Biochemist: The target is a GntR family transcriptional regulator: MGPIAGRGRARTTGGGRSSSLASEVARRLRAAIVDGEFDLGEALSEDGLASALGVSRTPVREALRMLQLQGLVEIVPKSGTYVFQPTEDEIFELCEYRTTLEIRAAQLALERNPDAALAAMRRAVEAMTDALAGNNTKAYGIADTAFHEAFFAHCGNRYLSDAYQMSLARVSALRVHLTFLATTEPARSFEEHRRIVEIFAEGRMAELEEILKAHIMRTRENYVLALRDRAARDTESKAAGLRRKLGLSS

The starting minibinder is: SDDDEEEDFEDFLEAFAKIQKIRADGDVGDIEKVLQIVKITLKYAKKNPDEYLIVFVKIALSALKKALKQ

Structure prediction before any mutation:
């Protein structure tokens, strides 16, 4: 199954699933958006994308519509197509969703598959360590996503896993784009993930619930600050451009 | 204890912040970055021989690899 949530064109075969050119374009664009190759709110050119991919505009338009259904782009009639731009309210709602699902998934993983979940979380923490060593914020975000996915991979409830997967692209994109504004944030994030591993390993469910809730709430606060900071920098960049055009350079 | 862990975390946070400032400083050459990062790592290791130390060791190795590619 591709990344298109909840609705796809009918397909006749399983693992060799037919893919249209539009589906392949959508997959590439989705990956680029999630991995931070496009900025949040960035305008996307149909002609530019078609030229870069060596395809006509038709599959590009179809791909952008697929991505809009996933919430990754916004197609604004007579204005253009843009990578999604989360609002503070949307970040709040997404973090509430994460809190609800992750706490329950963590409970079930602890009850049903604790050793496998723990092993997966430890691998993610090792990847975080390597990302910090390489000063690689994108790799850290990928490891962070893998850490939280461990609960769902081992919770033993496919409906819970599927529900999380519906939001995963947006969650992953936020991690890559909005993490690490403060110099000390990577250290704080690393410490929190390490503590979650310790609490999970000791089977302390009440404390696990508390630390996961606190972790996601702090993450929400950091994302909101990052969003405001990006908005402030965009305003200053626009003002600087106007000064240059008006001959006011300083 | 909880008090010991909070003190260790504060030491980790301070050392990490210093190292990140060094890594970001465009006026410091790669070899000098290695020397400064190693100095901070050794100071941390003498006081805090803990599981956080591996992060600083790996950062120092990364800086050294970069400096040797000149």
């Amino acid at each position: 199954m591709g990344p298109i949530a909840g609705r796809g064109r009918a397909r006749t075969t399983g693992g060799g699933r037919s893919s249209s050119l539009a589906s392949e374009v959508a997959r590439r664009l989705r990956a680029a958006i999630v991995d931070g190759e496009f900025d949040l709110g960035e305008a996307l050119s149909e002609d530019g994308l078609a030229s870069a991919l060596g395809v006509s505009r038709t599959p590009v338009r179809e791909a952008l519509r697929m991505l809009q259904l996933q919430g990754l782009v916004e197609i604004v009639p007579k204005s253009g197509t843009y990578v999604f731009q989360p609002t503070e309210d949307e970040i709040f709602e997404l973090c509430e969703y994460r809190t609800t699902l992750e706490i329950r998934a963590a409970q079930l993983a602890l009850e049903r598959n604790p050793d496998a979940a723990l092993a997966a979380m430890r691998r993610a923490v090792e990847a975080m360590t390597d990302a910090l060593a390489g000063n690689n914020t994108k790799a850290y975000g990928i490891a962070d996503t893998a850490f939280h996915e461990a609960f769902f991979a081992h919770c033993g409830n496919r409906y819970l896993s599927d529900a999380y997967q519906m939001s995963l692209a947006r969650v992953s994109a936020l991690r890559v784009h909005l993490t690490f504004l403060a110099t000390t944030e990577p250290a704080r994030s690393f410490e929190e993930h390490r503590r979650i591993v310790e609490i999970f390993a000791e089977g302390r469910m009440a404390e696990l619930e508390e630390i996961l809730k606190a972790h996601i709430m702090r993450t929400r606060e950091n994302y909101v600050l990052a969003l405001r900071d990006r908005a402030a920098r965009d305003t200053e960049s626009k003002a600087a451009g106007l000064r240059r055009k008006l001959g006011l350079s300083s | 204890s909880d008090d010991d862990e909070e003190e260790d975390f504060e030491d980790f946070l301070e050392a990490f912040a210093k190292i990140q400032k060094i890594r970001a400083d465009g006026d410091v050459g790669d070899i000098e970055k290695v020397l400064q990062i190693v100095k901070i790592t050794l100071k941390y290791a003498k006081k805090n021989p803990d599981e956080y130390l591996i992060v600083f060791v790996k950062i120092a190795l990364s800086a050294l690899k970069k400096a040797l590619k000149q």

Structural biologist: All the structures and changes in binding here come from prediction, not measurement.

Biochemist: The first step swaps binder valine 28 to isoleucine, glutamine 36 to arginine and serine 62 to asparagine. What happens?

Structural biologist: The calculation favors it, so it becomes the template, the best design so far and the base for further swaps. Asn62, on helix 3, keeps serine's hydrogen bond to the backbone of target Ala133 and also rests against that residue. Binder Phe12 picks up target Phe190. Positions 28 and 36 make no lasting target contact, though no single swap can be credited.

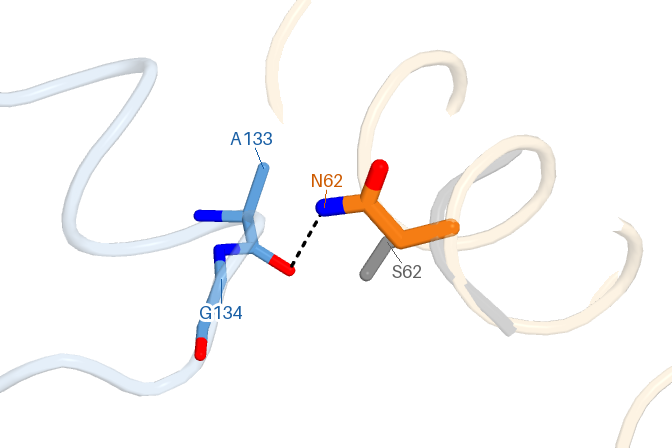
Serine 62 to asparagine near target Ala133 and Gly134, with the old side chain gray, the new one orange and target residues blue. These views use one predicted model apiece and draw its polar contacts as dashes; the description keeps to bonds found in a majority of the models.

Biochemist: What about leucine 13 to glycine, phenylalanine 16 to tryptophan and arginine 23 to methionine, all in helix 1?

Structural biologist: Strongly disfavored, with no reliable placement on the target. In the starting design, Leu13 and Phe16 cover the surface around target Ala187, while Arg23 hydrogen-bonds to the backbone of target Leu132 and Ala133. Glycine removes a side chain and tends to loosen helices, tryptophan needs more room, and methionine cannot donate those bonds. Any could contribute.

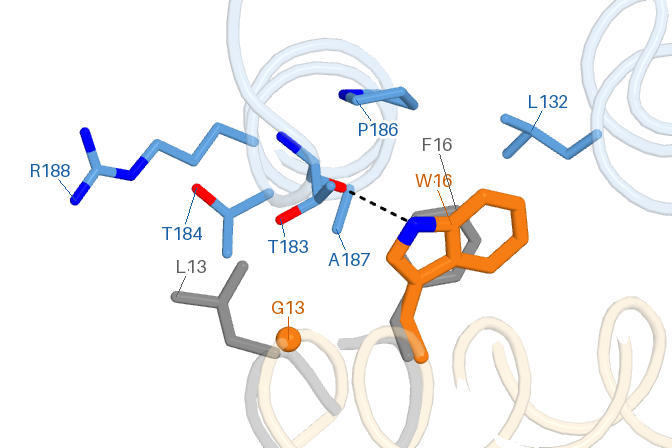
Phenylalanine 16 to tryptophan and leucine 13 to glycine, near target Thr184, Pro186, Ala187 and Arg188.

Biochemist: And lysine 33 to leucine, tyrosine 52 to phenylalanine and isoleucine 59 to alanine?

Structural biologist: The calculation heavily disfavors them, leaving the binder's position uncertain. On helix 3, Tyr52 lies against target Phe190, Glu191 and Arg194, and Ile59 covers target Ala133. Losing a hydroxyl beside charged residues, or hydrophobic bulk over the alanine, may be costly. Lys33 has no regular target partner.

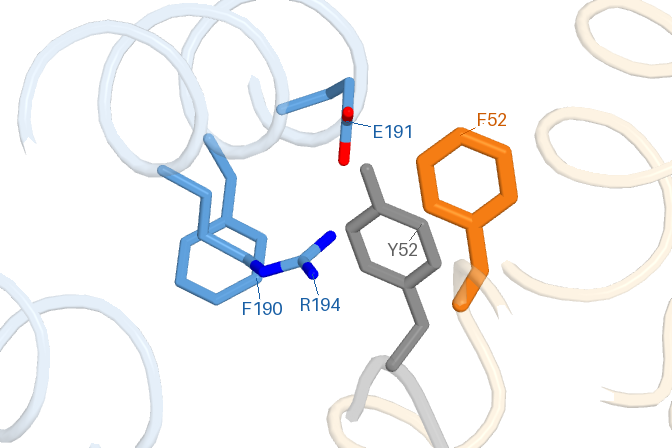
Tyrosine 52 to phenylalanine beside target Phe190, Glu191 and Arg194.

Biochemist: How about phenylalanine 9 to glutamate, leucine 13 to arginine and tyrosine 52 to glutamate?

Structural biologist: Sharply disfavored, and no dependable complex emerges. Phe9 normally leans on target Arg188 and Glu191. Charged residues like these have carbon stems that rings and leucines can cover. The swaps probably spoil that cover, and may put like charges near both residues.

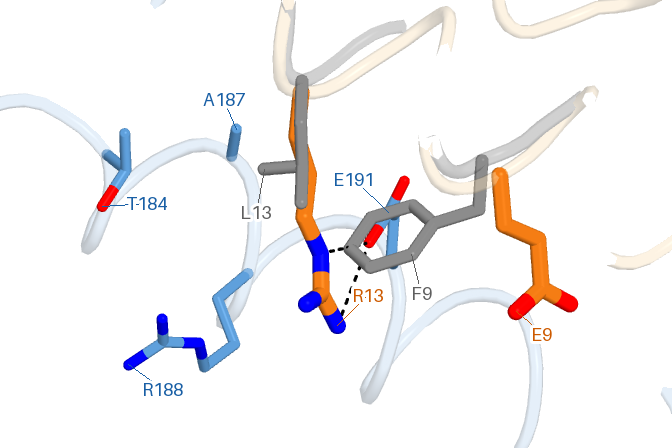
Leucine 13 to arginine and phenylalanine 9 to glutamate, near target Thr184, Ala187, Arg188 and Glu191.

Biochemist: What comes of valine 34 to alanine with lysine 69 to alanine?

Structural biologist: This pair is favored and enters the template. Neither position, in helices 2 and 3 respectively, holds a target contact before or after. Alanine suits helices, so the fold might benefit, but the contacts offer no explanation.

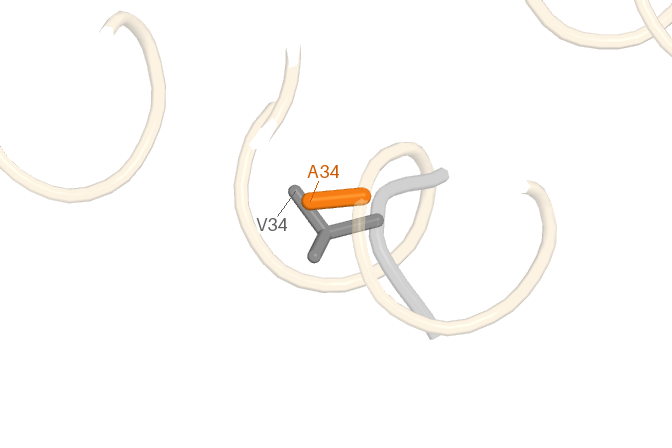
Valine 34 to alanine, with no target residue close enough to draw.

Biochemist: Next, phenylalanine 12 to isoleucine, leucine 13 to methionine and asparagine 62 to glutamine?

Structural biologist: Strongly disfavored by the calculation, which cannot settle on a binding arrangement. In the template, Phe12 touches target Ala187 and Phe190, Leu13 touches Ala187, and Asn62 bonds to the Ala133 backbone. The swaps roughly preserve chemical character, so shape and reach may matter at one or more of these positions.

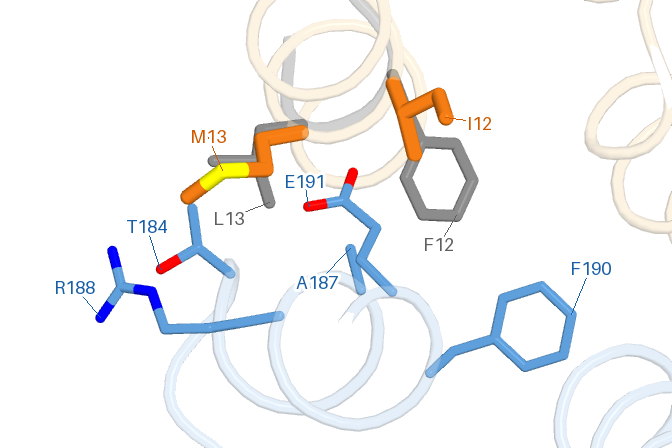
Leucine 13 to methionine and phenylalanine 12 to isoleucine, near target Ala187, Arg188 and Phe190.

Biochemist: Take leucine 13 to phenylalanine, alanine 17 to serine and tyrosine 52 to phenylalanine.

Structural biologist: That set is disfavored. Phe13 extends beyond target Ala187 to Arg188 and Glu191, just the residues binder Phe9 now loses, so the rings may compete. Phe52 keeps target Glu191 and adds Phe190 and Arg194, while Ser17 gives up alanine's faint touch on target Thr184. New contacts need not improve predicted binding.

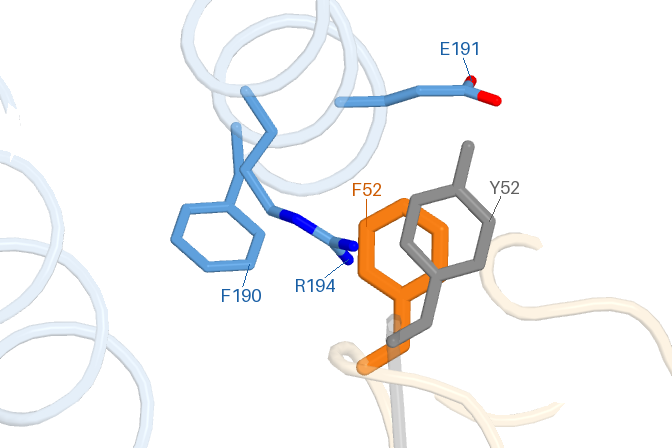
Tyrosine 52 to phenylalanine, shown with target Phe190, Glu191 and Arg194.

Biochemist: And asparagine 62 to leucine alone?

Structural biologist: The calculation disfavors it. Leucine still meets target Ala133, but its side chain cannot hydrogen-bond to the backbone. Binder Arg23 also loses its bond to target Leu132, and Leu13 leaves target Ala187. A small polar group may suit this exposed backbone better.

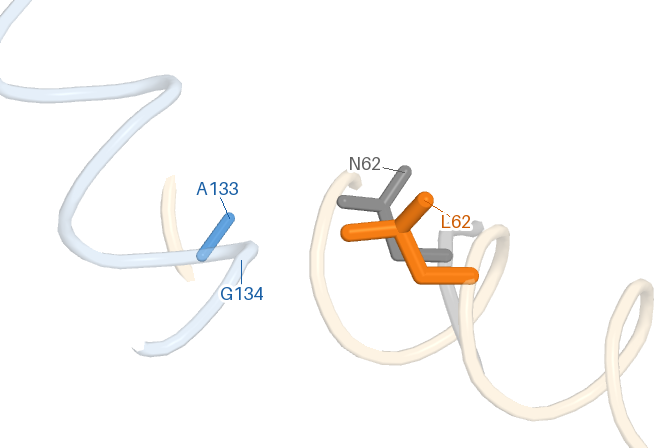
Asparagine 62 to leucine near target Ala133 and Gly134.

Biochemist: What of phenylalanine 9 to isoleucine, glutamine 20 to asparagine and glutamate 51 to proline?

Structural biologist: Disfavored by a wide margin, without a trustworthy docked structure. Isoleucine lacks the flat ring Phe9 lays against target Arg188 and Glu191. Asparagine may be too short for Gln20's hydrogen bond to target Asn135. Proline stiffens the loop before helix 3 and removes Glu51's salt bridge to target Arg194. Their effects cannot be separated.

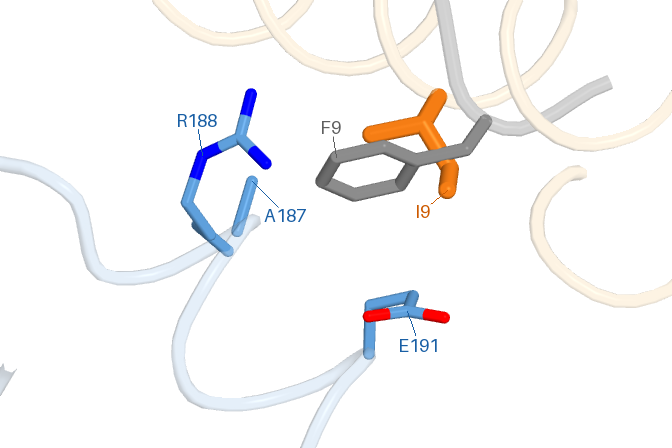
Phenylalanine 9 to isoleucine beside target Ala187, Arg188 and Glu191.

Biochemist: How does lysine 58 to glutamine fare?

Structural biologist: It is strongly disfavored, and the binder no longer finds a convincing position. Lys58, on helix 3, lies along target Thr129 and forms a salt bridge with target Asp130. Glutamine is polar but neutral, which suggests the positive charge matters.

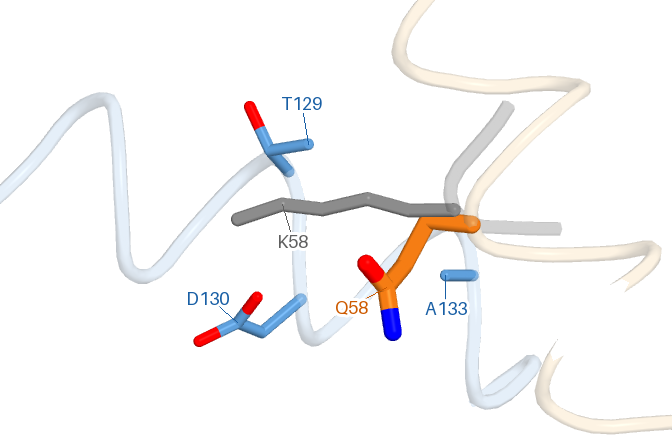
Lysine 58 to glutamine near target Thr129, Asp130 and Ala133.

Biochemist: Then phenylalanine 56 to leucine?

Structural biologist: Favored by the calculation, and carried forward. Neither side chain at this helix 3 position engages the target, so the effect is presumably indirect. Binder Tyr52 gains a hydrogen bond to target Glu191. Meanwhile Phe12 loses target Phe190, Leu13 loses target Ala187, and Asn62 loses its backbone bond, so those contacts appear dispensable.

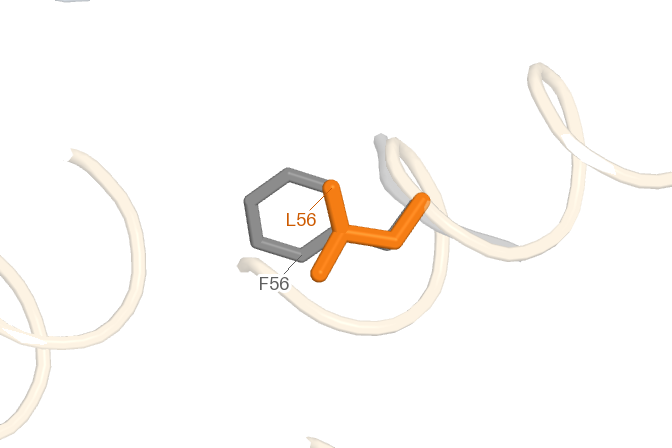
Phenylalanine 56 to leucine, with no target residue near enough to show.

Biochemist: And valine 38 to alanine?

Structural biologist: The calculation strongly disfavors this one. Position 38, in helix 2, has no persistent target contact with either residue, so the interface doesn't explain it. Valine may help support the binder's own fold.

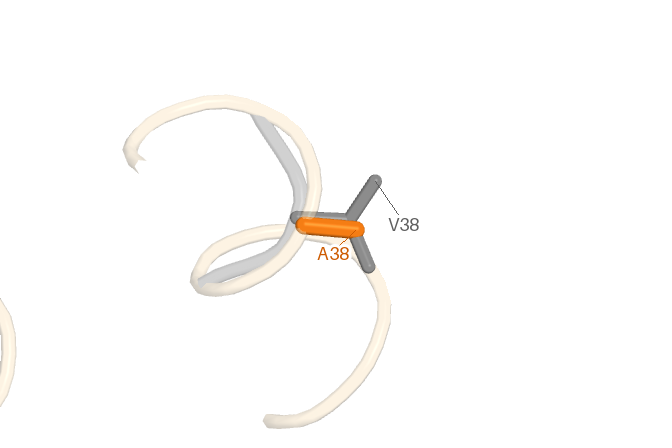
Valine 38 to alanine, with no target residue within drawing range.

Biochemist: What does lysine 58 to alanine do?

Structural biologist: It is disfavored. Alanine only grazes target Thr129 and Ala133, and the salt bridge to Asp130 disappears. Both neutral replacements thus point to a role for the charge, although the contacts don't say why glutamine, on an earlier template, costs more.

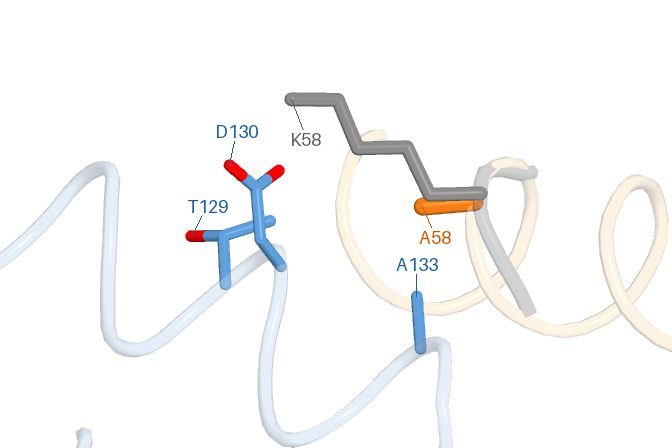
Lysine 58 to alanine near target Thr129, Asp130 and Ala133.

Biochemist: Consider glutamine 20 to glutamate with arginine 23 to tyrosine.

Structural biologist: Together they are heavily disfavored, and the predicted complex is unreliable. Gln20 hydrogen-bonds to target Asn135, while Arg23 rests against it and bonds to the backbone of Leu132 and Ala133. Backbone carbonyls at a helix end welcome donors like arginine. Tyrosine is a poor mimic, and glutamate loses glutamine's donor group, so either could be responsible.

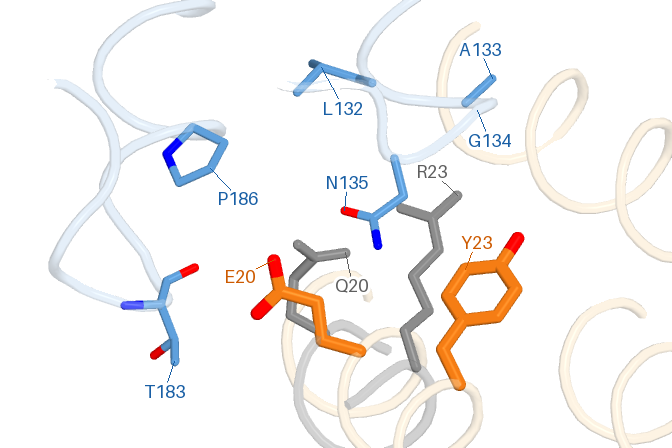
Arginine 23 to tyrosine and glutamine 20 to glutamate, near target Leu132, Ala133, Asn135 and Thr183.

Biochemist: What about aspartate 30 to glutamate, aspartate 50 to asparagine and glutamate 51 to arginine?

Structural biologist: The calculation favors the trio, which joins the template. Arg51 trades glutamate's salt bridge with target Arg194 for one with target Glu198, and still lies against Arg194 despite their like charges. Binder Gln20 gains contact with target Thr183, including a backbone hydrogen bond, while Val55 loses target Leu132. Positions 30 and 50 have no stable target contacts. The new charge pairing is a plausible cause, but it isn't isolated.

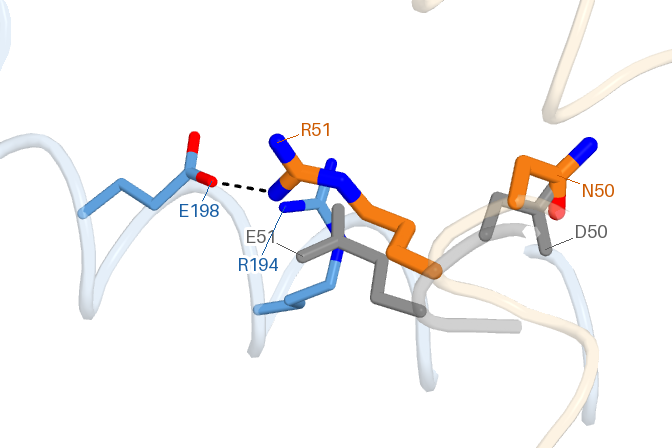
Glutamate 51 to arginine and aspartate 50 to asparagine, near target Arg194 and Glu198.

Biochemist: And phenylalanine 12 to tyrosine?

Structural biologist: That swap is disfavored. Tyr12 keeps target Ala187 and reaches Glu191. Binder Phe16 gains target Pro186, and the Arg51 backbone bonds to target Arg194, but Phe9 loses Ala187 and Gln20 loses its bond to Thr183. The added hydroxyl may nudge helix 1 into a poorer fit.

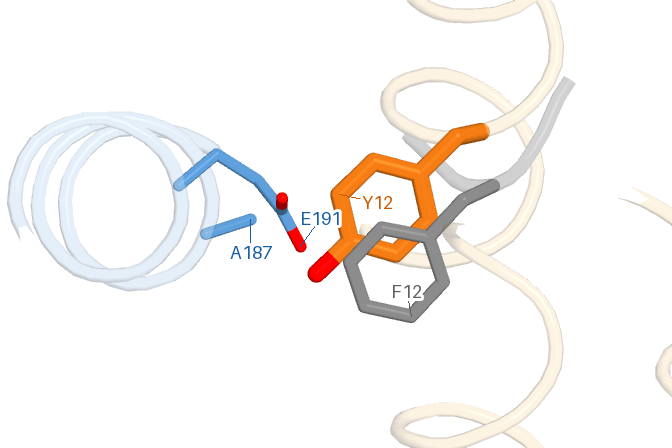
Phenylalanine 12 to tyrosine beside target Ala187 and Glu191.

Biochemist: How about arginine 23 to proline, valine 55 to methionine and asparagine 62 to histidine?

Structural biologist: Greatly disfavored, with no credible binding position. Proline removes Arg23's hydrogen bonds and probably distorts helix 1. Methionine may crowd target Phe190, where compact Val55 sits, and histidine brings a ring to Asn62's place beside target Ala133. The blame could lie with any of them.

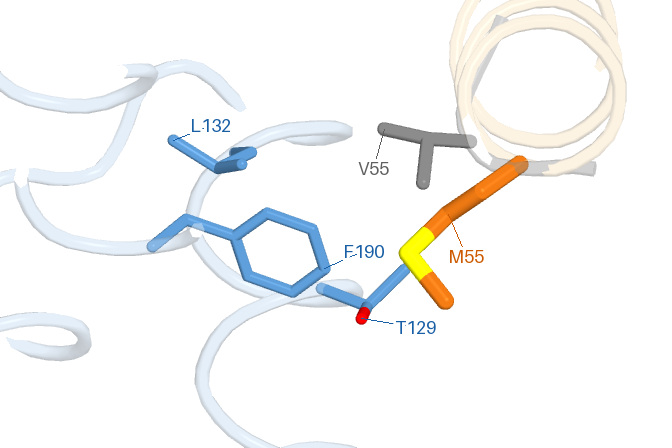
Valine 55 to methionine, laid onto the earlier design's pose, near target Thr129, Leu132 and Phe190.

Biochemist: And phenylalanine 9 to alanine with alanine 17 to threonine?

Structural biologist: The calculation strongly disfavors the pair. Phe9 spans target Ala187, Arg188 and Glu191, whereas alanine keeps only Glu191. Thr17 just brushes target Thr184, as alanine does. Binder Phe16 loses Thr184 and Gln20 loses Thr183, though Leu13 gains Ala187 and Tyr52 gains Phe190. Losing the ring is the likelier cause, but that remains an inference.

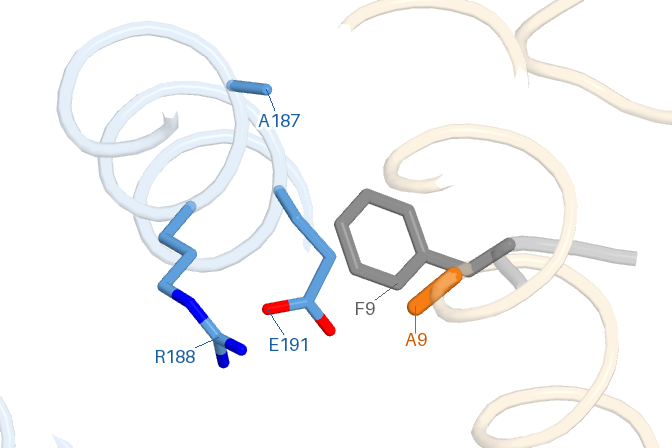
Phenylalanine 9 to alanine beside target Ala187, Arg188 and Glu191.

Biochemist: Which design comes out best overall?

Structural biologist: The template carrying Ile28, Glu30, Ala34, Arg36, Asn50, Arg51, Leu56, Asn62 and Ala69. It is strongly favored over the start, and its interface is confidently predicted: SDDDEEEDFEDFLEAFAKIQKIRADGDIGEIEKALRIVKITLKYAKKNPNRYLIVLVKIALNALKKALAQ

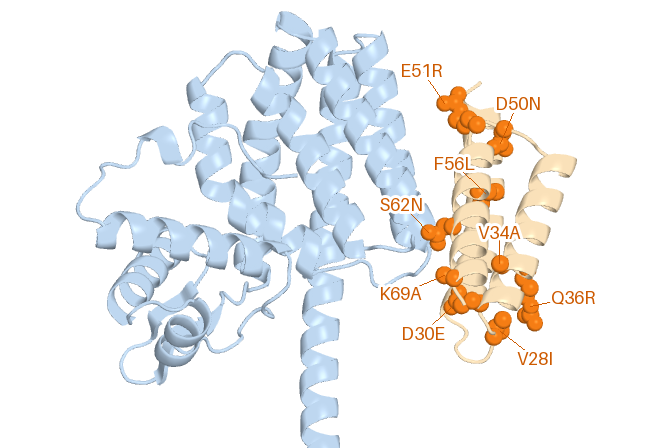
The whole final complex, with the target pale blue, the binder pale orange and side chains that differ from the start as orange spheres.

Biochemist: So what does this target want from a binder?

Structural biologist: The predictions favor hydrophobic cover from helix 1, with Phe9, Phe12, Leu13 and Phe16 over target Thr184, Ala187, Arg188 and Glu191. From helix 3, they favor compact hydrophobic Val55 against target Phe190 and Ile59 against Ala133, with small, polar Asn62 beside it.

Around these, they favor hydrogen bonding from Gln20 to target Asn135 and Thr183, from Arg23 to the Leu132 and Ala133 backbone, and from Tyr52 to Glu191 and Arg194. Positive side chains at binder positions 58 and 51 pair with target Asp130 and Glu198.

The clearest things to avoid, from single swaps, are neutralizing Lys58, adding a hydroxyl to Phe12, putting leucine at 62 and trimming Val38, even though it holds no target contact. Grouped swaps also argue, less directly, against replacing Phe9 or Arg23 and against putting charges into the hydrophobic face.